Scientist: The target is carbon monoxide dehydrogenase subunit G from Alicyclobacillus.

Target sequence: MQVSSEFEVKCPQEQVFAFVSTPERLAKCIPGCSQLTDLGEGNYGATLEVEVAFLKLKFDVTVRLTEVNAPSSLKAVVDGKPKALAGKLSGTVDLTVRAVDEQTTRIHYVLDQTITGKLGGIGQSVFRAKCEEMGSLFAENLKAALTHPQEALS

Starting binder sequence: GGYFEYYEVKSEEHFDKIVSSAKEIFSEYFGYSLTDEEIIVKGGELLRNNPELQKKFKELLNQ

A model of the two together, with the target as the first chain:
């Protein structure tokens, strides 16, 4: 299952990349994400709470940064384990940051995910729709954080 | 909060009870048997729009 998004923000490329490559700040833009912990060596842990249909699911998430090419791109591997169900959500994130002009930057990401076990019984279409909704909220939160740094989401 | 509360899945047994309870109530409302996926997809919208069904569903899960 692949989900992608592209949007622009009125913020210079290097400042955008500095923000998105800082997991502690970036995680605050992700709906339902909390308890971000630096595990060392480019590894991070977090809790993700996802409301899907009428269910609430909690995941233990591990993220490993595999490539960091400042100021333009990064890649990560993401593993999610539901707290209460057998299965996993595994995937990769490719994120690119490209200047449109000196004060405007285009952000593009591709999330490629695999869902296994009893978790997959919820349905691929349901998870796709939820990922797209979360992605739209993420983009809104990221734009807000980058254009009003003193009013960052907290 | 507010008018709609999501049901936190606490175990596989709890998930199975949630789905079976939803099948009982939502199949009566829709007039046909629903698959597990259909219950999740259609059930969310139904519950959001119907506080009386939310109450019945919550009561059934607490039995």

Colleague: All structures and outcomes here are computed, with each design judged at its predicted interface rather than measured.

Scientist: What happens if the binder's Glu8 goes to Val and its Leu47 to Ala?

Colleague: Predicted binding is reduced. Glu8, in the binder's opening loop, forms a salt bridge with the target's Lys58, and Leu47, in helix 2, rests against the target's Phe54. Valine has no charge and alanine little reach, so either could matter, but the mutant's placement is too uncertain to tell.

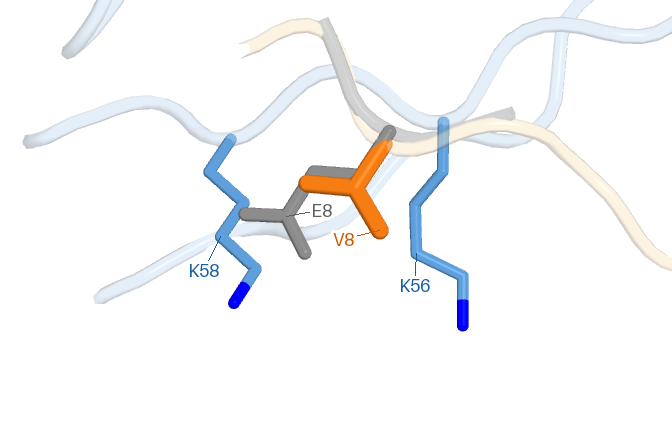
Glu8 to Val near Lys56 and Lys58, with the old side chain gray, the new one orange and target residues blue. In every panel, a dashed line is a polar contact in that particular model; some don't hold up in repeat predictions, and the text doesn't count them.

Scientist: Back on the starting binder, what about Val9 to Met with Phe15 to Tyr?

Colleague: This design ranks lower. Originally, Val9 in the loop and Phe15 in helix 1 both lie against the target's Leu55 and Leu85. Larger side chains might crowd that hydrophobic patch, though the new complex is not modelled reliably enough to show it.

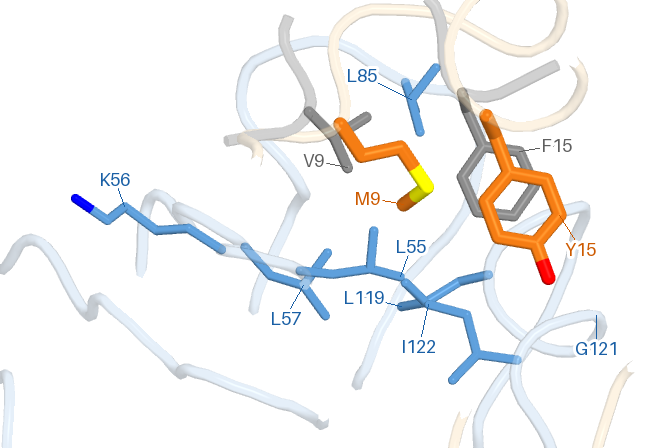
Val9 to Met and Phe15 to Tyr near the target's Leu55, Leu57, Leu85 and Ile122.

Scientist: And Ser11 to Asn with Gly44 to Asp?

Colleague: Predicted binding is essentially unchanged, so the starting design stays. Loop residue 11 only grazes the target either way. In helix 2, Asp44 reaches further than glycine, meeting the target's Ala53 and hydrogen bonding to the Phe54 backbone, without a net benefit.

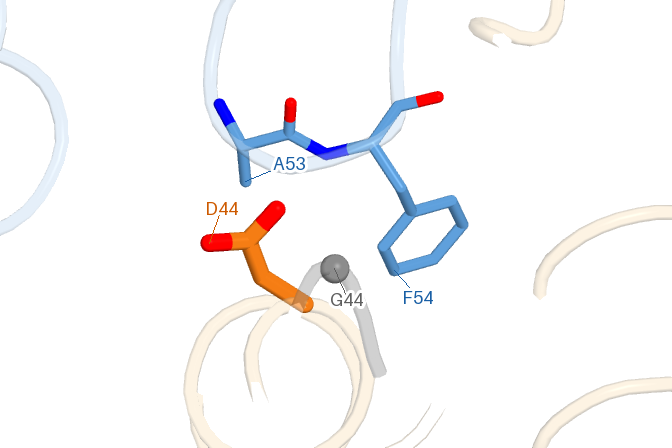
Gly44 to Asp beside the target's Ala53 and Phe54.

Scientist: Suppose Phe15 goes to Tyr and Ile40 to Phe?

Colleague: Computed binding goes up sharply, making this the best design so far, and both mutations carry forward. In helix 2, Ile40 touches the target's Phe54 and Leu55, while Phe40 also reaches Ala53 and Ile122. Tyr15 keeps its predecessor's partners. Elsewhere, the binder's Phe26 meets Phe54, and its Glu12 gains a salt bridge to the target's Lys118. The broad ring at 40 plausibly fills a hydrophobic space better, but neither mutation is isolated.

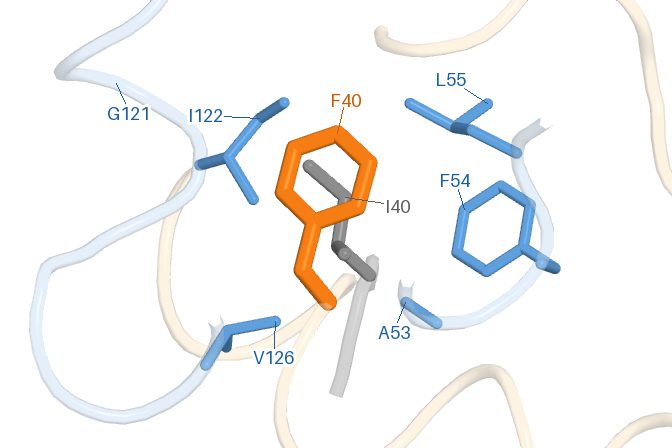
Ile40 to Phe among the target's Ala53, Phe54, Leu55 and Ile122.

Scientist: From there, how does Glu12 to Asp with Phe40 to Asp fare?

Colleague: It ranks far lower. Asp40 gives up the ring's contacts and touches only the target's Val126. In helix 1, the shorter Asp12 loses the Lys118 salt bridge and a backbone hydrogen bond to the target's Ala84. Putting a charge among nonpolar side chains probably adds to the cost.

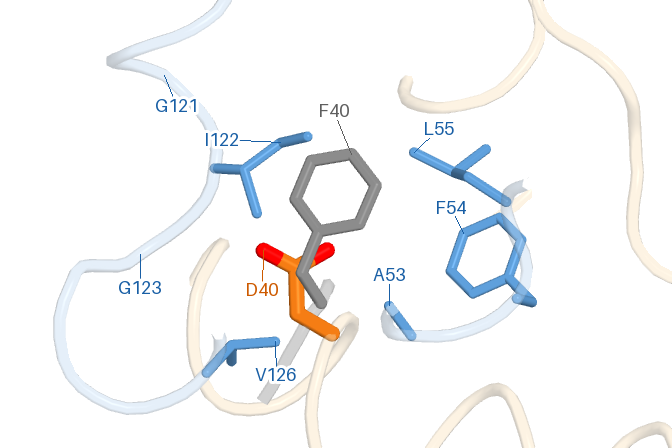
Phe40 to Asp near the target's Phe54, Leu55, Ile122 and Val126.

Scientist: What about Glu8 to Asp and Ile39 to Met?

Colleague: That is expected to be a weaker binder. Asp8 keeps the salt bridge to the target's Lys58, and residue 39 in helix 2 skims Phe54 either way. The binder's Glu12 loses its bridge to Lys118, but the mutated residues' own contacts don't explain the drop.

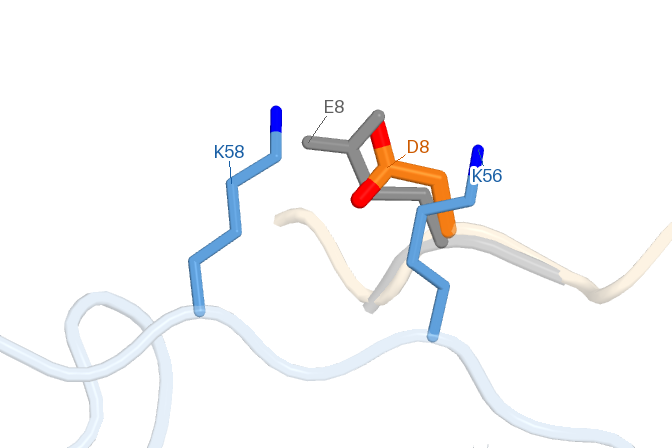
Glu8 to Asp beside the target's Lys56 and Lys58.

Scientist: And Ile18 to Met with Phe26 to Tyr, both in helix 1?

Colleague: Predicted binding is greatly reduced. Ile18 sits snugly against the target's Phe54 and Leu55, and Phe26 against Phe54, while their replacements make only glancing contact. A flexible methionine and an added hydroxyl may fit this nonpolar surface less well.

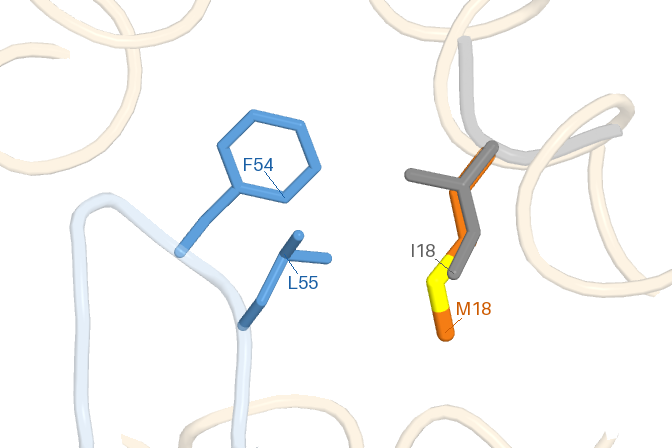
Ile18 to Met beside the target's Phe54 and Leu55.

Scientist: What do Phe4 to Glu and Val41 to Phe do?

Colleague: The design ranks about the same and is not kept. Loop residue 4 loses its contact with the target's Phe54, and Tyr15 loses Ile122, while Phe41 in helix 2 settles against Val126, which valine only brushes. These changes may cancel, or each may matter little.

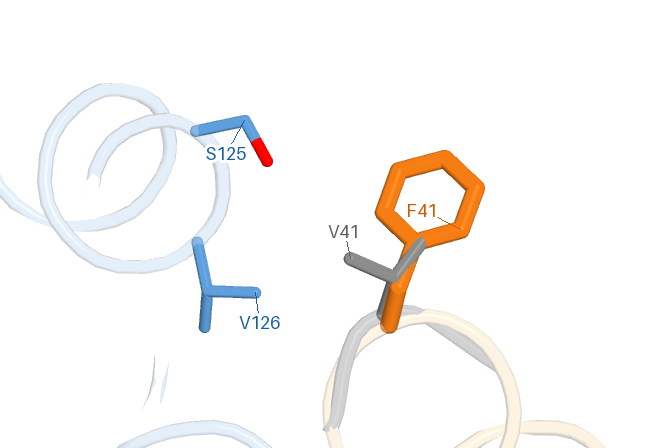
Val41 to Phe near the target's Ser125 and Val126.

Scientist: How about Glu12 to Tyr with Glu37 to Ala?

Colleague: Computed binding goes down. Tyr12 lies along the target's loop from Ala84 to Ala86, but loses the Lys118 salt bridge and the hydrogen bond to the Ala86 backbone. In helix 2, Ala37 cannot replace glutamate's hydrogen bond to the target's Ser125. The added packing apparently fails to repay those polar contacts.

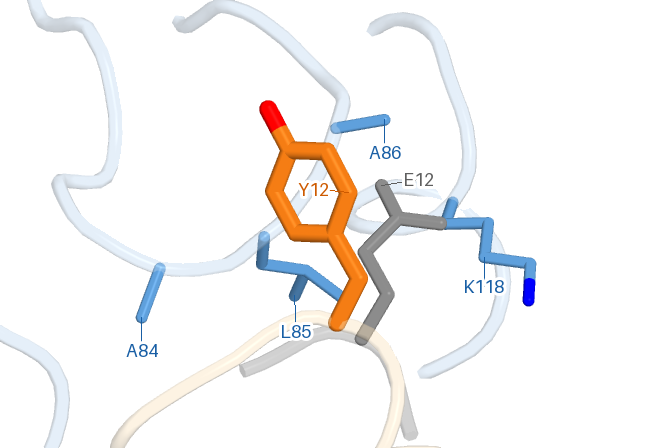
Glu12 to Tyr near the target's Ala84, Leu85, Ala86 and Lys118.

Scientist: What if Gly44 goes to Pro and Arg48 to Glu, both in helix 2?

Colleague: Predicted binding is improved, and this becomes the best design so far. Pro44 presses against the target's Ala53, which glycine hardly reaches. Glu48 drops arginine's hydrogen bond to the Ala53 backbone and makes no lasting contact. Asp44 also reached Ala53 without a gain, so proline's rigid, nonpolar ring may be what helps, though the change at 48 could contribute.

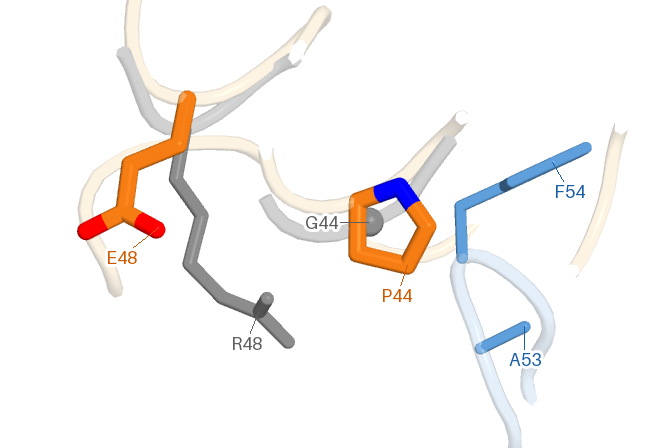
Gly44 to Pro and Arg48 to Glu near the target's Ala53 and Phe54.

Scientist: On that design, what about Tyr15 to Leu and Phe40 to Ala?

Colleague: It is expected to be a much weaker binder. Leu15 still meets the target's Leu55 and Leu85, but Ala40 loses Ala53, Phe54, Leu55 and Ile122, touching only Val126. The binder's Glu12 also loses its Ala84 and Lys118 bonds. A methyl group probably leaves the ring's space underfilled.

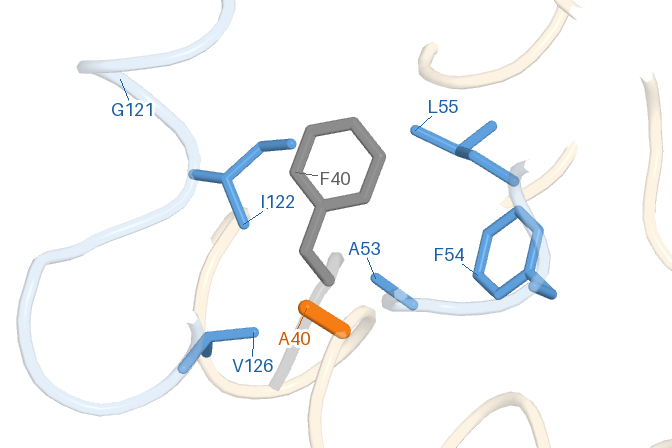
Phe40 to Ala near the target's Phe54, Leu55, Ile122 and Val126.

Scientist: And Val41 to Glu with Leu61 to Ile?

Colleague: This one ranks higher, so both mutations join the best design so far. Glu41 hydrogen bonds to the target's Ser125, which valine cannot do with its side chain. Residue 61, in helix 3, has no consistent contact with the target before or after. The new bond is the likelier cause, although an indirect effect of Ile61 remains possible.

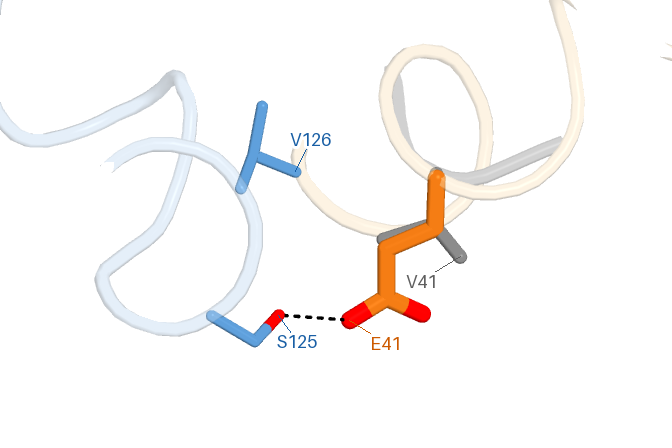
Val41 to Glu beside the target's Ser125 and Val126.

Scientist: Building on that, how do Glu37 to Asp and Phe40 to Tyr fare?

Colleague: Predicted binding is reduced. Tyr40 keeps the ring's partners, but Asp37 loses the target's Gly123 and the hydrogen bond to Ser125, only grazing Gly121. Aspartate may simply be too short.

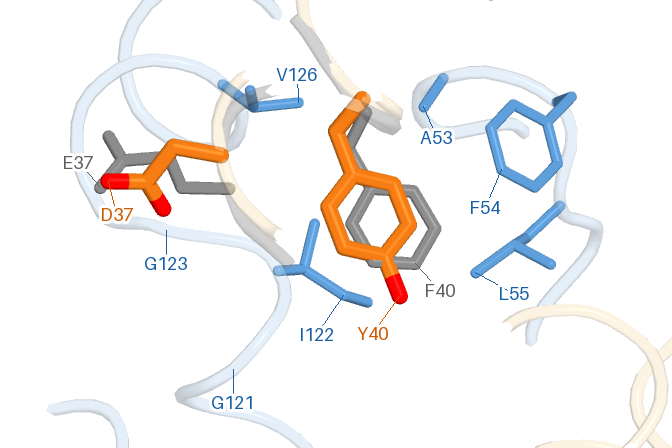
Phe40 to Tyr and Glu37 to Asp near the target's Phe54, Leu55, Ile122 and Gly123.

Scientist: What if Phe40 to Tyr comes with Glu5 to Leu instead?

Colleague: Computed binding goes down here too. Loop residue 5 stays at the fringe of the target's Phe54, while Tyr40 adds contacts with Gly121 and Val126. The contacts don't explain the loss, but both designs with Tyr40 rank lower, suggesting its hydroxyl is unwelcome in these nonpolar surroundings.

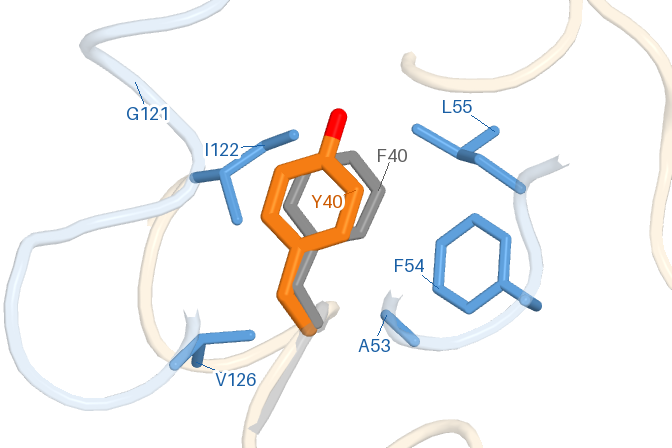
Phe40 to Tyr among the target's Phe54, Leu55, Gly121, Ile122 and Val126.

Scientist: And Glu8 to Leu with Ser11 to Arg?

Colleague: The design ranks lower. Leu8 lies against the target's Lys56 and Lys58 but cannot form the salt bridge. Arg11 remains marginal, while the neighboring Glu12 loses its hold on the target's Leu85 and Ala86. Lost charge pairing may contribute, though the Asp8 design fell even with that bridge intact.

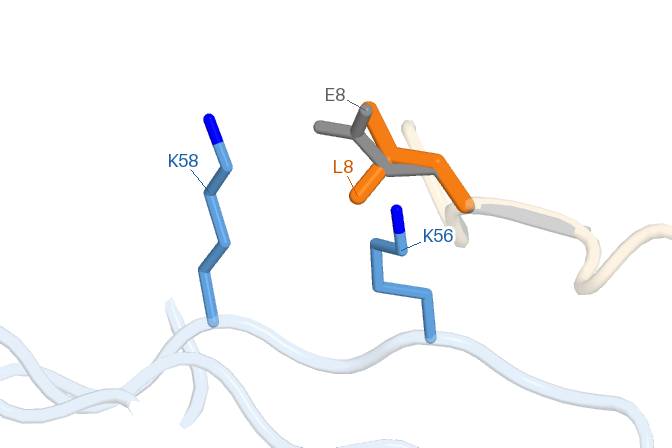
Glu8 to Leu beside the target's Lys56 and Lys58.

Scientist: What happens with Leu47 to Asn and Phe57 to Ile?

Colleague: Computed binding goes down steeply. The binder's Leu47 and Phe57, the latter in helix 3, both help enclose the target's Phe54. Polar Asn47 hardly meets it and the smaller Ile57 falls out of contact, which probably leaves that ring less well buried.

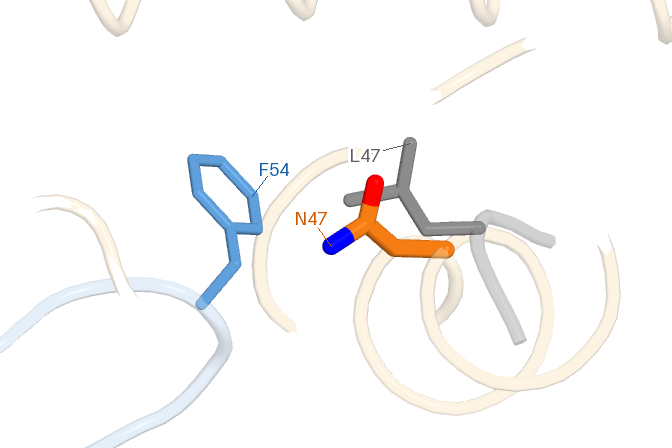
Leu47 to Asn beside the target's Phe54.

Scientist: How about Tyr15 to Ile and Phe40 to Leu?

Colleague: Predicted binding is greatly reduced. Ile15 keeps tyrosine's partners, but Leu40 no longer reaches the target's Leu55, and Glu12 loses its backbone bond to Ala84. Both replacements are hydrophobic, so the size and flat shape of a ring seem to matter at one or both positions.

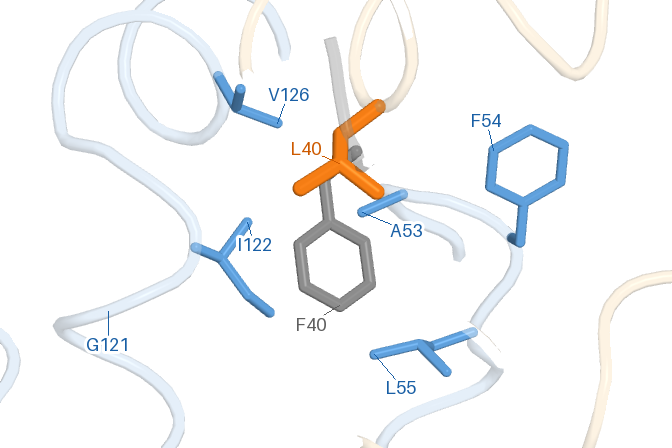
Phe40 to Leu among the target's Ala53, Phe54, Leu55 and Ile122.

Scientist: And Lys10 to Gly with Tyr15 to His?

Colleague: A weaker binder is expected. His15 keeps the target's Leu85 but loses Leu55 and Lys118, perhaps because its ring is smaller and more polar. Residue 10 only skims Ala84 either way, though glycine could loosen the binder's loop.

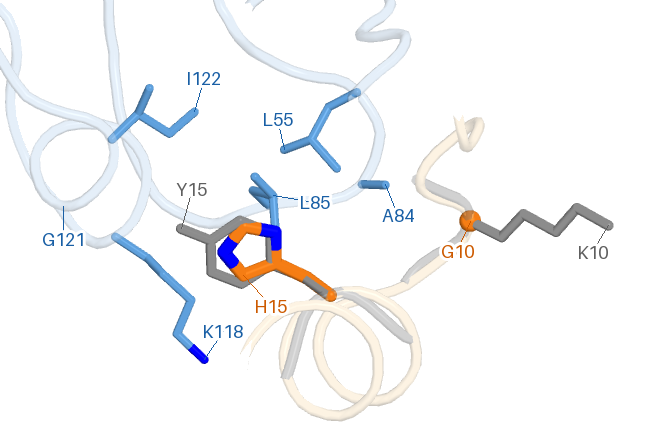
Tyr15 to His and Lys10 to Gly near the target's Leu55, Ala84, Leu85 and Lys118.

Scientist: What about Ile18 to Val with Asp36 to Glu?

Colleague: It ranks lower. Val18, a carbon shorter, holds the target's Phe54 but loses Leu55. In helix 2, the longer Glu36 makes firmer contact with the target's Gly121, which apparently does not compensate.

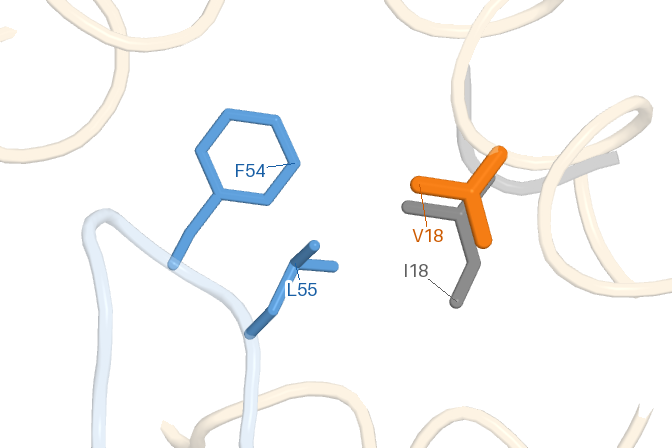
Ile18 to Val beside the target's Phe54 and Leu55.

Scientist: Which design comes out best overall?

Colleague: The one carrying Phe15 to Tyr, Ile40 to Phe, Val41 to Glu, Gly44 to Pro, Arg48 to Glu and Leu61 to Ile. It ranks far higher than the start, and its interface is predicted with confidence.

Its sequence is: GGYFEYYEVKSEEHYDKIVSSAKEIFSEYFGYSLTDEEIFEKGPELLENNPELQKKFKELINQ

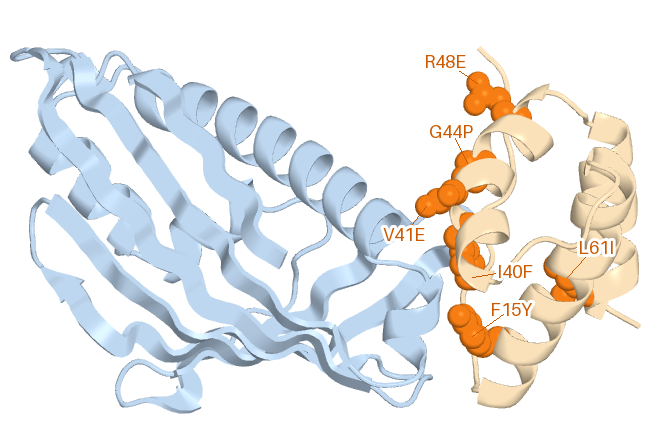
The final complex, with the target pale blue, the binder pale orange and side chains that differ from the start as orange spheres.

Scientist: So what does this target want from a binder?

Colleague: The predictions favor a close hydrophobic fit around the target's Phe54 and Leu55. On the binder, that means phenylalanine at 40, a large aromatic ring at 15, isoleucine at 18, and nonpolar Phe26, Leu47 and Phe57, with Pro44 against the target's Ala53. The binder's Tyr7 and Val9 add backbone hydrogen bonds along the target's Phe54 to Lys56.

Around that core, they favor acidic side chains with enough reach: the binder's Glu8 for the target's Lys58, Glu12 and Asp16 for Lys118, and Glu37 and Glu41 for Ser125.

Because mutations come in pairs, individual assignments remain inferences. Still, the predictions argue against shrinking the core side chains, putting a charge or hydroxyl at 40, and shortening or neutralizing the glutamates at 8, 12 and 37.